Target, the toxin RelE: MRVISVATLRDYWEANPPAEQPLKAWYDEAKAATWKSPQDIKNAYRNASFIANNRVVFNIKGNDYRLIVAVAYRVGIVYVKFIGTHAEYDQIDAATIEVD

Starting design, a 93-residue minibinder: DNYDNLSELEQNKIESKILVAVLKYLYRKIKRPKIRAAIRRQIAIGQGYAPDKDGYPLYKVKASEEEEIKILDKMQKEVGELELELAKAGLLQ

Predicted structure:
Amino acid sequence: MRVISVATLRDYWEANPPAEQPLKAWYDEAKAATWKSPQDIKNAYRNASFIANNRVVFNIKGNDYRLIVAVAYRVGIVYVKFIGTHAEYDQIDAATIEVD
Amino acid sequence: DNYDNLSELEQNKIESKILVAVLKYLYRKIKRPKIRAAIRRQIAIGQGYAPDKDGYPLYKVKASEEEEIKILDKMQKEVGELELELAKAGLLQ
Repeated sequence: MRVISVATLRDYWEANPPAEQPLKAWYDEAKAATWKSPQDIKNAYRNASFIANNRVVFNIKGNDYRLIVAVAYRVGIVYVKFIGTHAEYDQIDAATIEVD
Repeated sequence: DNYDNLSELEQNKIESKILVAVLKYLYRKIKRPKIRAAIRRQIAIGQGYAPDKDGYPLYKVKASEEEEIKILDKMQKEVGELELELAKAGLLQ
């Protein structure tokens, strides 16, 4: 998959060092993957949540972090919408949050 | 997961909406005029417009469902090519 963008993830883990290795691991797997449907993601990440607007919520480092992406399966693009702690995730609308 | 239950047109529209959001993100980051024009062109197409030569929306396209699928399929292919070109030029970080 083409991840848009690693800069969003990097900006977060530079400000939140414990997230660095878990997010790098996720990024490396997503970059190498060819997810053609929600089932391919579910096979790789059984605890991923699928929500409205083609969005997927990943648990990063157990329940420490939530990563929200929008997936364009036909083009093979993953667009990062949110990265934060579980507590920060509880304060936002996962279906509609936008990255600046 | 509703994606697999969507019609072909509905799948195209959802993915084109995601690609328009990606293009708007890139448009904020990239300052080169020719690249910005290429991005504007694809945004206009993804939003249902025919673009002018500079990529600005010229008029709203009235298309059948089959024509709209073809337009969005082409837009998705061209966005994929544009993203690859930007990556090769080191413009995507």

The site on RelE centred on strands carrying R2, I4, A70 to A72, I77 and Y79, bordered by loops carrying S5, N54 and Y73 to V75. Binder helix 1 lay across it, presenting I14, E15, I18, L19, A21, V22 and Y25. From helix 3, D73 and E83 formed salt bridges with target R74 and R2, respectively, while Y3, in a binder loop, rested against target P38, N54 and Y73.

All structures and outcomes here were predicted by a model, without experimental testing. Mutations always refer to the binder, and each design was made from and compared with the best so far, the incumbent.

## Design 1: E8Q, L19Y, Y25K

With E8Q, L19Y and Y25K, the binder was predicted to bind far worse. E8 had grazed target R74, L19 had touched V75, and Y25 had lain against I4 and Y79 while hydrogen bonding to S5. Trading that ring for a flexible, charged lysine may have been costly, but the variant could not be placed reliably.

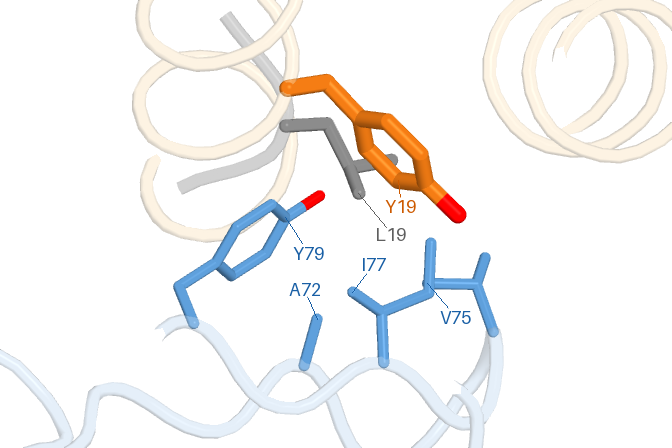
L19Y, with the old side chain in gray, the new one in orange, and target A72, V75, I77 and Y79 in blue. Here and below, any dashes link polar atoms that lie close in one sampled model; the discussion ignores those that don't recur across predictions.

## Design 2: I18P, A21V, G80D

I18P, A21V and G80D made the modelled interaction much weaker, leaving no trustworthy pose. I18 had contacted target N54, A70 and V71, A21 had met Y79, and G80 had lain near V75. Proline cannot donate a backbone hydrogen bond, so it plausibly distorted helix 1 in mid-interface.

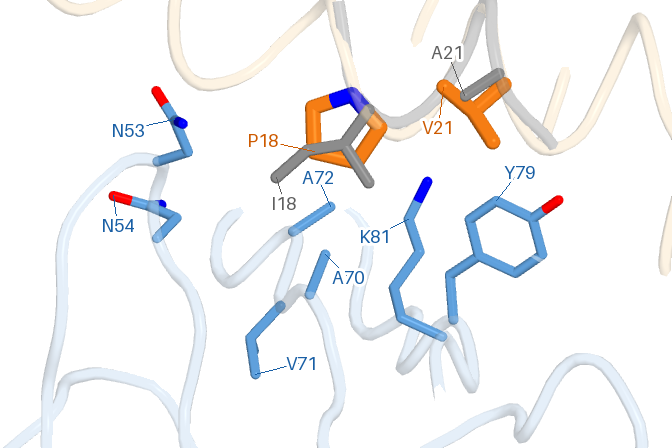
I18P and A21V, overlaid on the earlier pose, near target N54, A70, V71 and Y79.

## Design 3: D1E, Y3W, L84A

D1E, Y3W and L84A left predicted affinity about the same and were not kept. The tryptophan retained target P38 but exchanged N54 and Y73 for S37, suggesting that another aromatic ring could serve here. Binder positions 1 and 84 had little contact to lose.

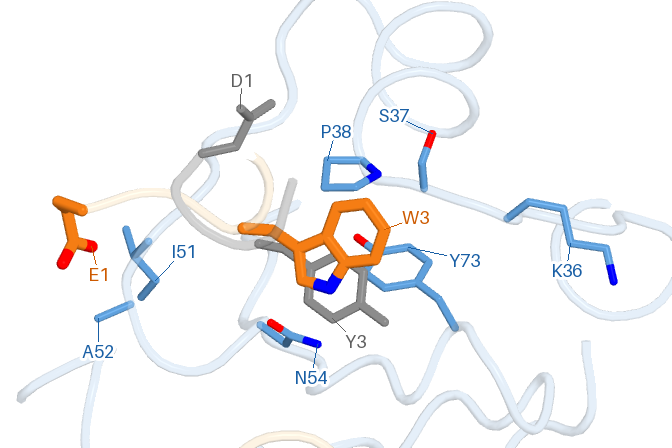
Y3W and D1E, with target residues including S37, P38, N54 and Y73.

## Design 4: D4N, Y25L

D4N with Y25L was expected to reduce affinity sharply. No dependable complex emerged, but D4 had only skimmed target S37 and P38, making Y25L the likelier cause. Leucine is hydrophobic, yet has neither tyrosine's broad ring nor a hydroxyl to offer target S5.

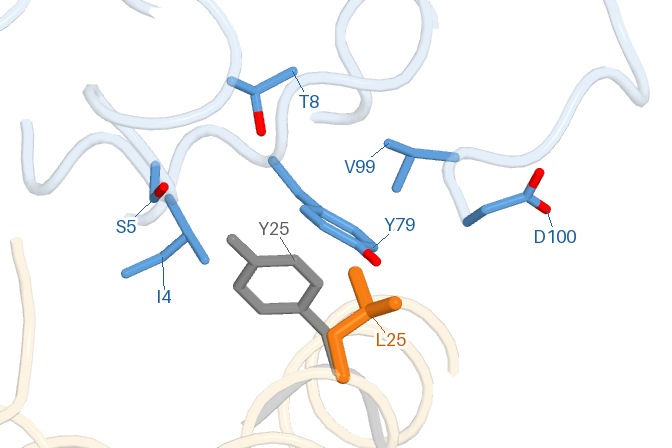
Y25L, overlaid on the earlier pose, near target I4, S5 and Y79.

## Design 5: D1N, L19F

The design carrying D1N and L19F was predicted to bind better and became the incumbent. Where leucine had reached only target V75, phenylalanine covered A72, V75 and I77, whereas N1 made no lasting contact. Wider hydrophobic coverage may have helped, although other contacts shifted too: binder E8 gained a salt bridge to target R74, E15 gained a hydrogen bond to target N54, and A21 lost its contact with target Y79.

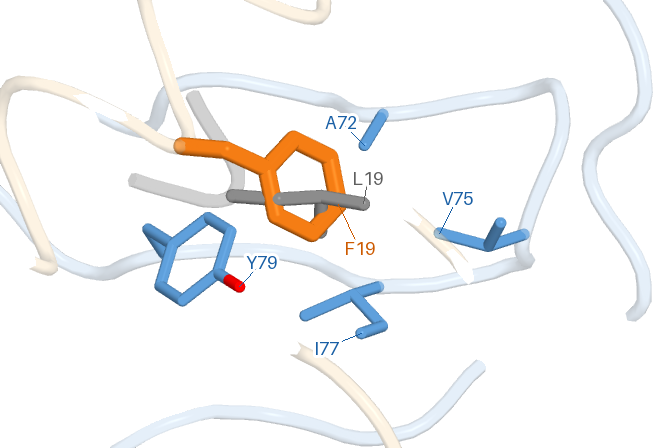
L19F beside target A72, V75, I77 and Y79.

## Design 6: L92I

L92I alone strengthened the modelled interaction and was carried forward. The leucine, in a loop, had brushed target R2, and the isoleucine had no consistent partner on the target. The contacts did not explain the gain.

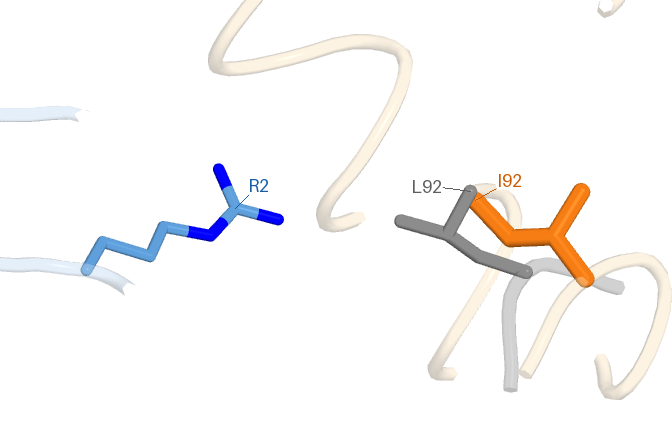
L92I, shown with target R2.

## Design 7: N12L, E83L, L84D

Together, N12L, E83L and L84D were expected to enhance affinity, and all three were kept. L83 gave up glutamate's hydrogen bond to target Y79 and settled against R2 and I77, while D84 turned a nonpolar contact with R2 into a salt bridge. L12 still touched target R74. Helix 3 thus offered a hydrophobic group to an isoleucine and an acid to an arginine, a sensible match, though no mutation was isolated.

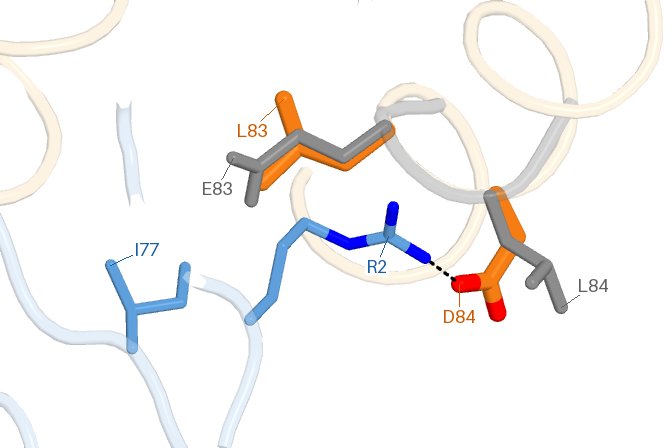
E83L and L84D near target R2 and I77, with the old binder overlaid on the new pose.

## Design 8: D73K

Predicted binding was essentially unchanged by D73K, so the incumbent stayed. The salt bridge to target R74 gave way to a glancing contact. That ion pair apparently contributed little, as often happens when water competes for the charges.

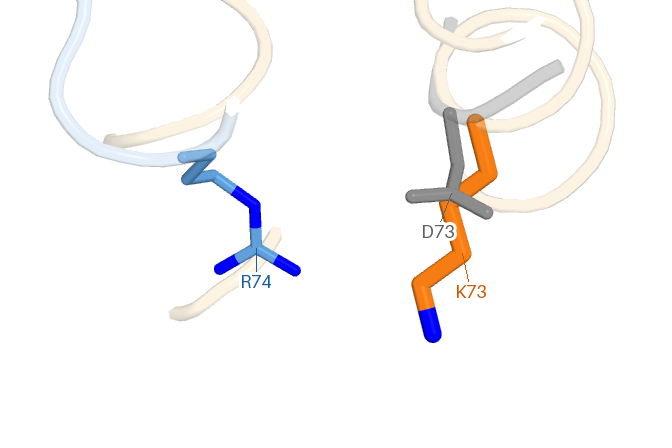
D73K beside target R74.

## Design 9: Y3E, D84Q

The modelled interaction got weaker with Y3E and D84Q. Glutamate held none of tyrosine's contacts with target P38, N54 and Y73, and glutamine could not keep the salt bridge to target R2. Either loss might have mattered, as might the bonds to target R74 lost by binder E8 and E15.

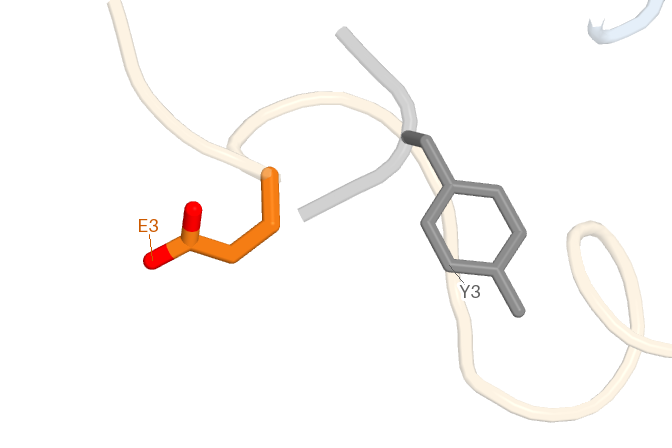
Y3E, with the old binder overlaid on the new pose and no target residue near enough to draw.

## Design 10: V22R

V22R on its own was predicted to make binding far worse. Valine had nestled against target I4 and Y79, and the variant had no reliable pose. A long, charged side chain probably could not fit that compact hydrophobic contact.

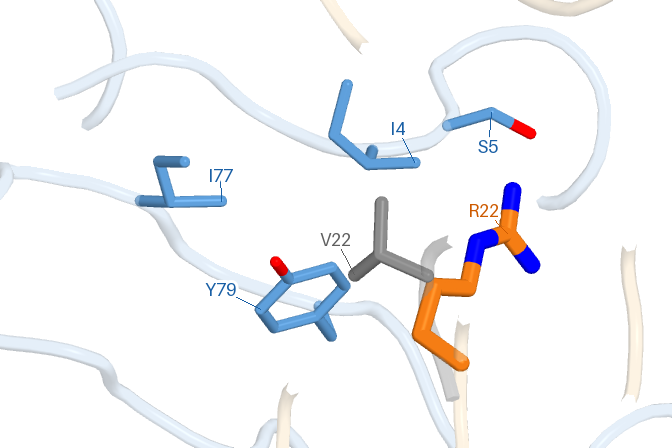
V22R with target I4, S5, I77 and Y79.

## Design 11: Y3V, E15F, Q93E

Y3V, E15F and Q93E were expected to reduce affinity greatly, and the binder's placement became uncertain. E15 had hydrogen bonded to the backbone of target Y73 and R74, which a phenylalanine side chain cannot do. Removing the Y3 ring, or altering Q93 beside target V6, may have added to the loss.

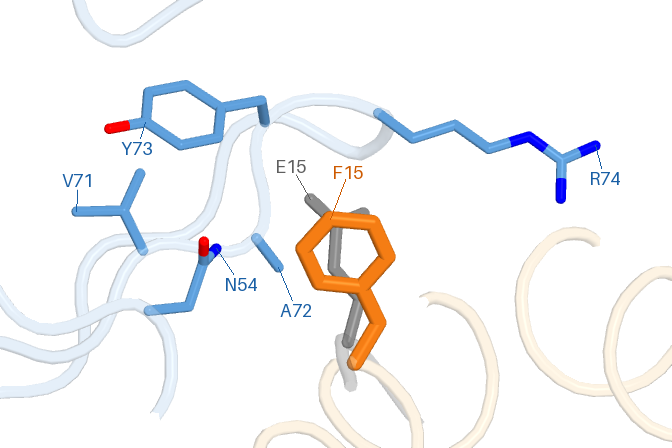
E15F with target N54, V71, A72, Y73 and R74.

## Design 12: D4E, E8Q, I14P

With D4E, E8Q and I14P, the design was predicted to bind worse. E4 reached target S37, but Q8 lost the salt bridge to target R74, and P14 scarcely met target N54, where isoleucine had rested. Proline may also have strained helix 1.

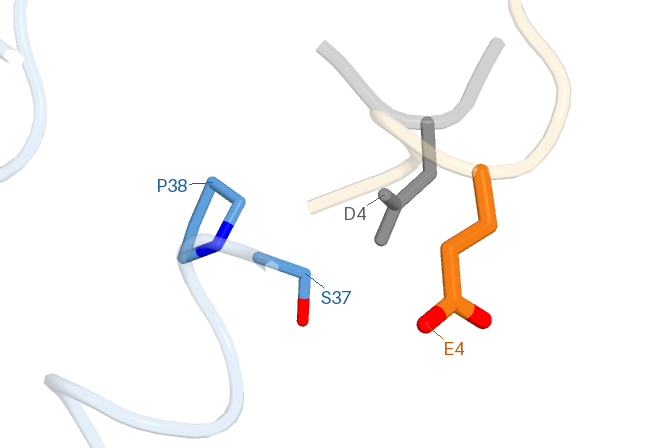
D4E beside target S37 and P38.

## Design 13: Y3V, Y25I, Q76W

Y3V, Y25I and Q76W greatly weakened the modelled interaction, and no credible arrangement remained. Q76 had been marginal to target R74 and V75, whereas each tyrosine had covered a patch of the site. Smaller, branched side chains probably filled those patches poorly, though the bulky tryptophan could also have interfered.

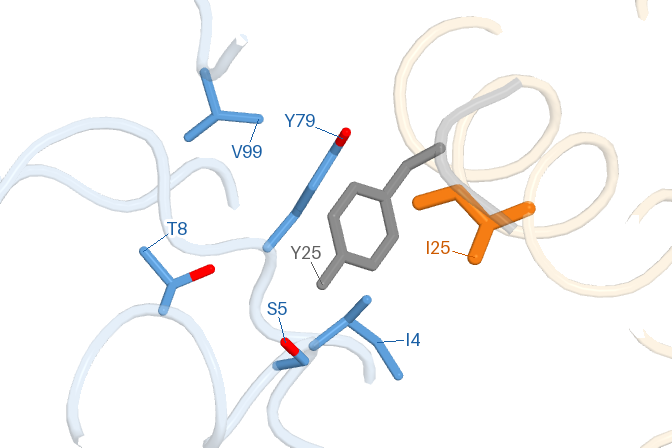
Y25I with target I4, S5, T8, Y79 and V99.

## Design 14: Y25L, Q93Y

Much worse binding was predicted for Y25L with Q93Y. L25 still touched target Y79 but lost I4 and the hydrogen bond to S5, while Y93 kept glutamine's contact with target V6. As in design 4, this pointed to leucine being an incomplete substitute for tyrosine.

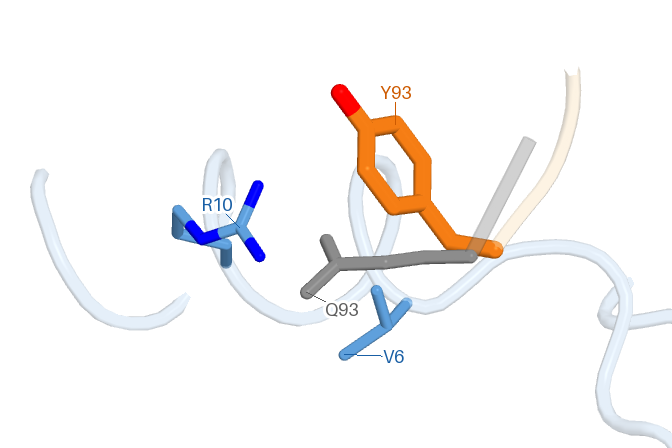
Q93Y near target V6 and R10.

## Design 15: L12P, F19D, Y25Q

The modelled interaction became far weaker with L12P, F19D and Y25Q. The pose was too uncertain to read, but each mutation had a plausible cost. Proline entered helix 1, an acid replaced the ring facing hydrophobic target A72, V75 and I77, and the ring against target I4 and Y79 disappeared.

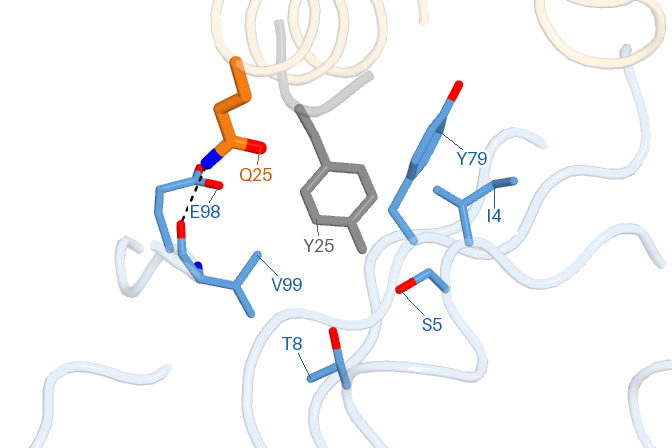
Y25Q with target residues including I4, S5 and Y79.

## Design 16: F19L, D73K, D84Q

F19L, D73K and D84Q were expected to enhance affinity and gave a new incumbent. L19 kept target V75 and I77 but not A72, K73 lost the salt bridge to target R74, and Q84 replaced the one to target R2 with a hydrogen bond. Elsewhere, binder E15 gained contact with target Y73, I18 with target N54, and the Q93 backbone bonded to target R2.

The local losses did not explain the gain, so the binder may have seated better overall. F19 had arrived in an improved design and D84Q had appeared in a poorer one, a reminder that a group's outcome cannot be assigned to each member.

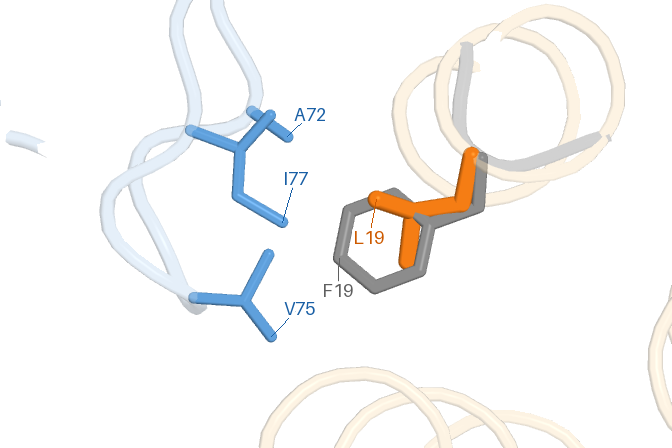
F19L beside target A72, V75 and I77.

## Design 17: E15D, Y25D, Q84E

Predicted affinity fell steeply with E15D, Y25D and Q84E. The shorter D15 kept the bonds to the backbone of target Y73 and R74 but lost the one to N54. D25 shed tyrosine's contacts and sat near target D100, where like charges probably repelled. A salt bridge from E84 to target R2 did not compensate.

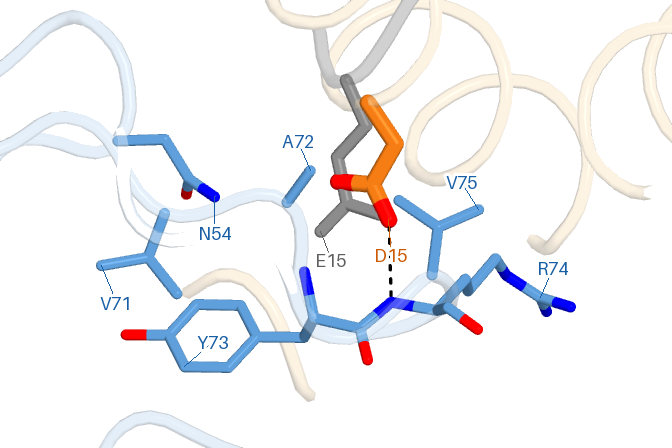
E15D with target residues including N54, A72, Y73 and R74.

## Design 18: D4A, Y25R, L83K

The combination of D4A, Y25R and L83K was predicted to bind far worse. A4 had no steady partner, and R25 preserved contact with target I4 and Y79 and the bond to S5, though perhaps without a ring's fit. K83 lost target I77 and brought a positive charge close to R2, so repulsion may have contributed.

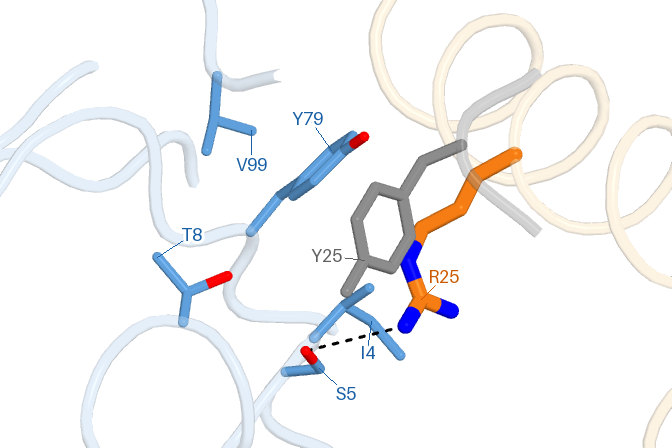
Y25R with target I4, S5, T8, Y79 and V99.

## What the predictions favored

Design 16 was the best overall and was predicted to bind far better than the start. It carried D1N, N12L, D73K, E83L, L84Q and L92I, with position 19 back at leucine.

Final sequence: NNYDNLSELEQLKIESKILVAVLKYLYRKIKRPKIRAAIRRQIAIGQGYAPDKDGYPLYKVKASEEEEIKILKKMQKEVGELLQELAKAGLIQ

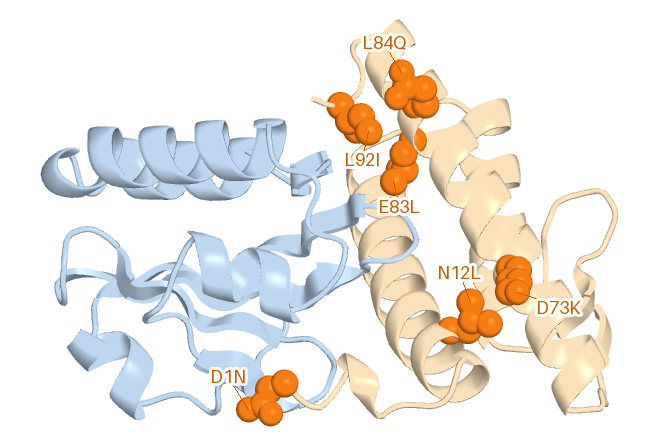
The final complex, with the target in pale blue, the binder in pale orange and side chains that differ from the start as orange spheres.

The predictions favored an intact helix 1 carrying the interface: glutamate at 15 to bond with target N54 and the backbone of Y73 and R74, hydrophobic side chains at 14 and 18, leucine or phenylalanine at 19 against target V75 and I77, and compact valine at 22. Tyrosine suited position 25, facing target I4, S5 and Y79. Every design replacing it fared far worse, although each had other mutations too.

Around that core, they favored an aromatic ring at binder position 3, leucine at 83 and a hydrogen-bonding partner for target R2 at 84, while the salt bridge from position 73 was dispensable. They disfavored arginine at 22 and designs with proline in helix 1, charge at 19 or 25, or like charges beside target R2 or D100.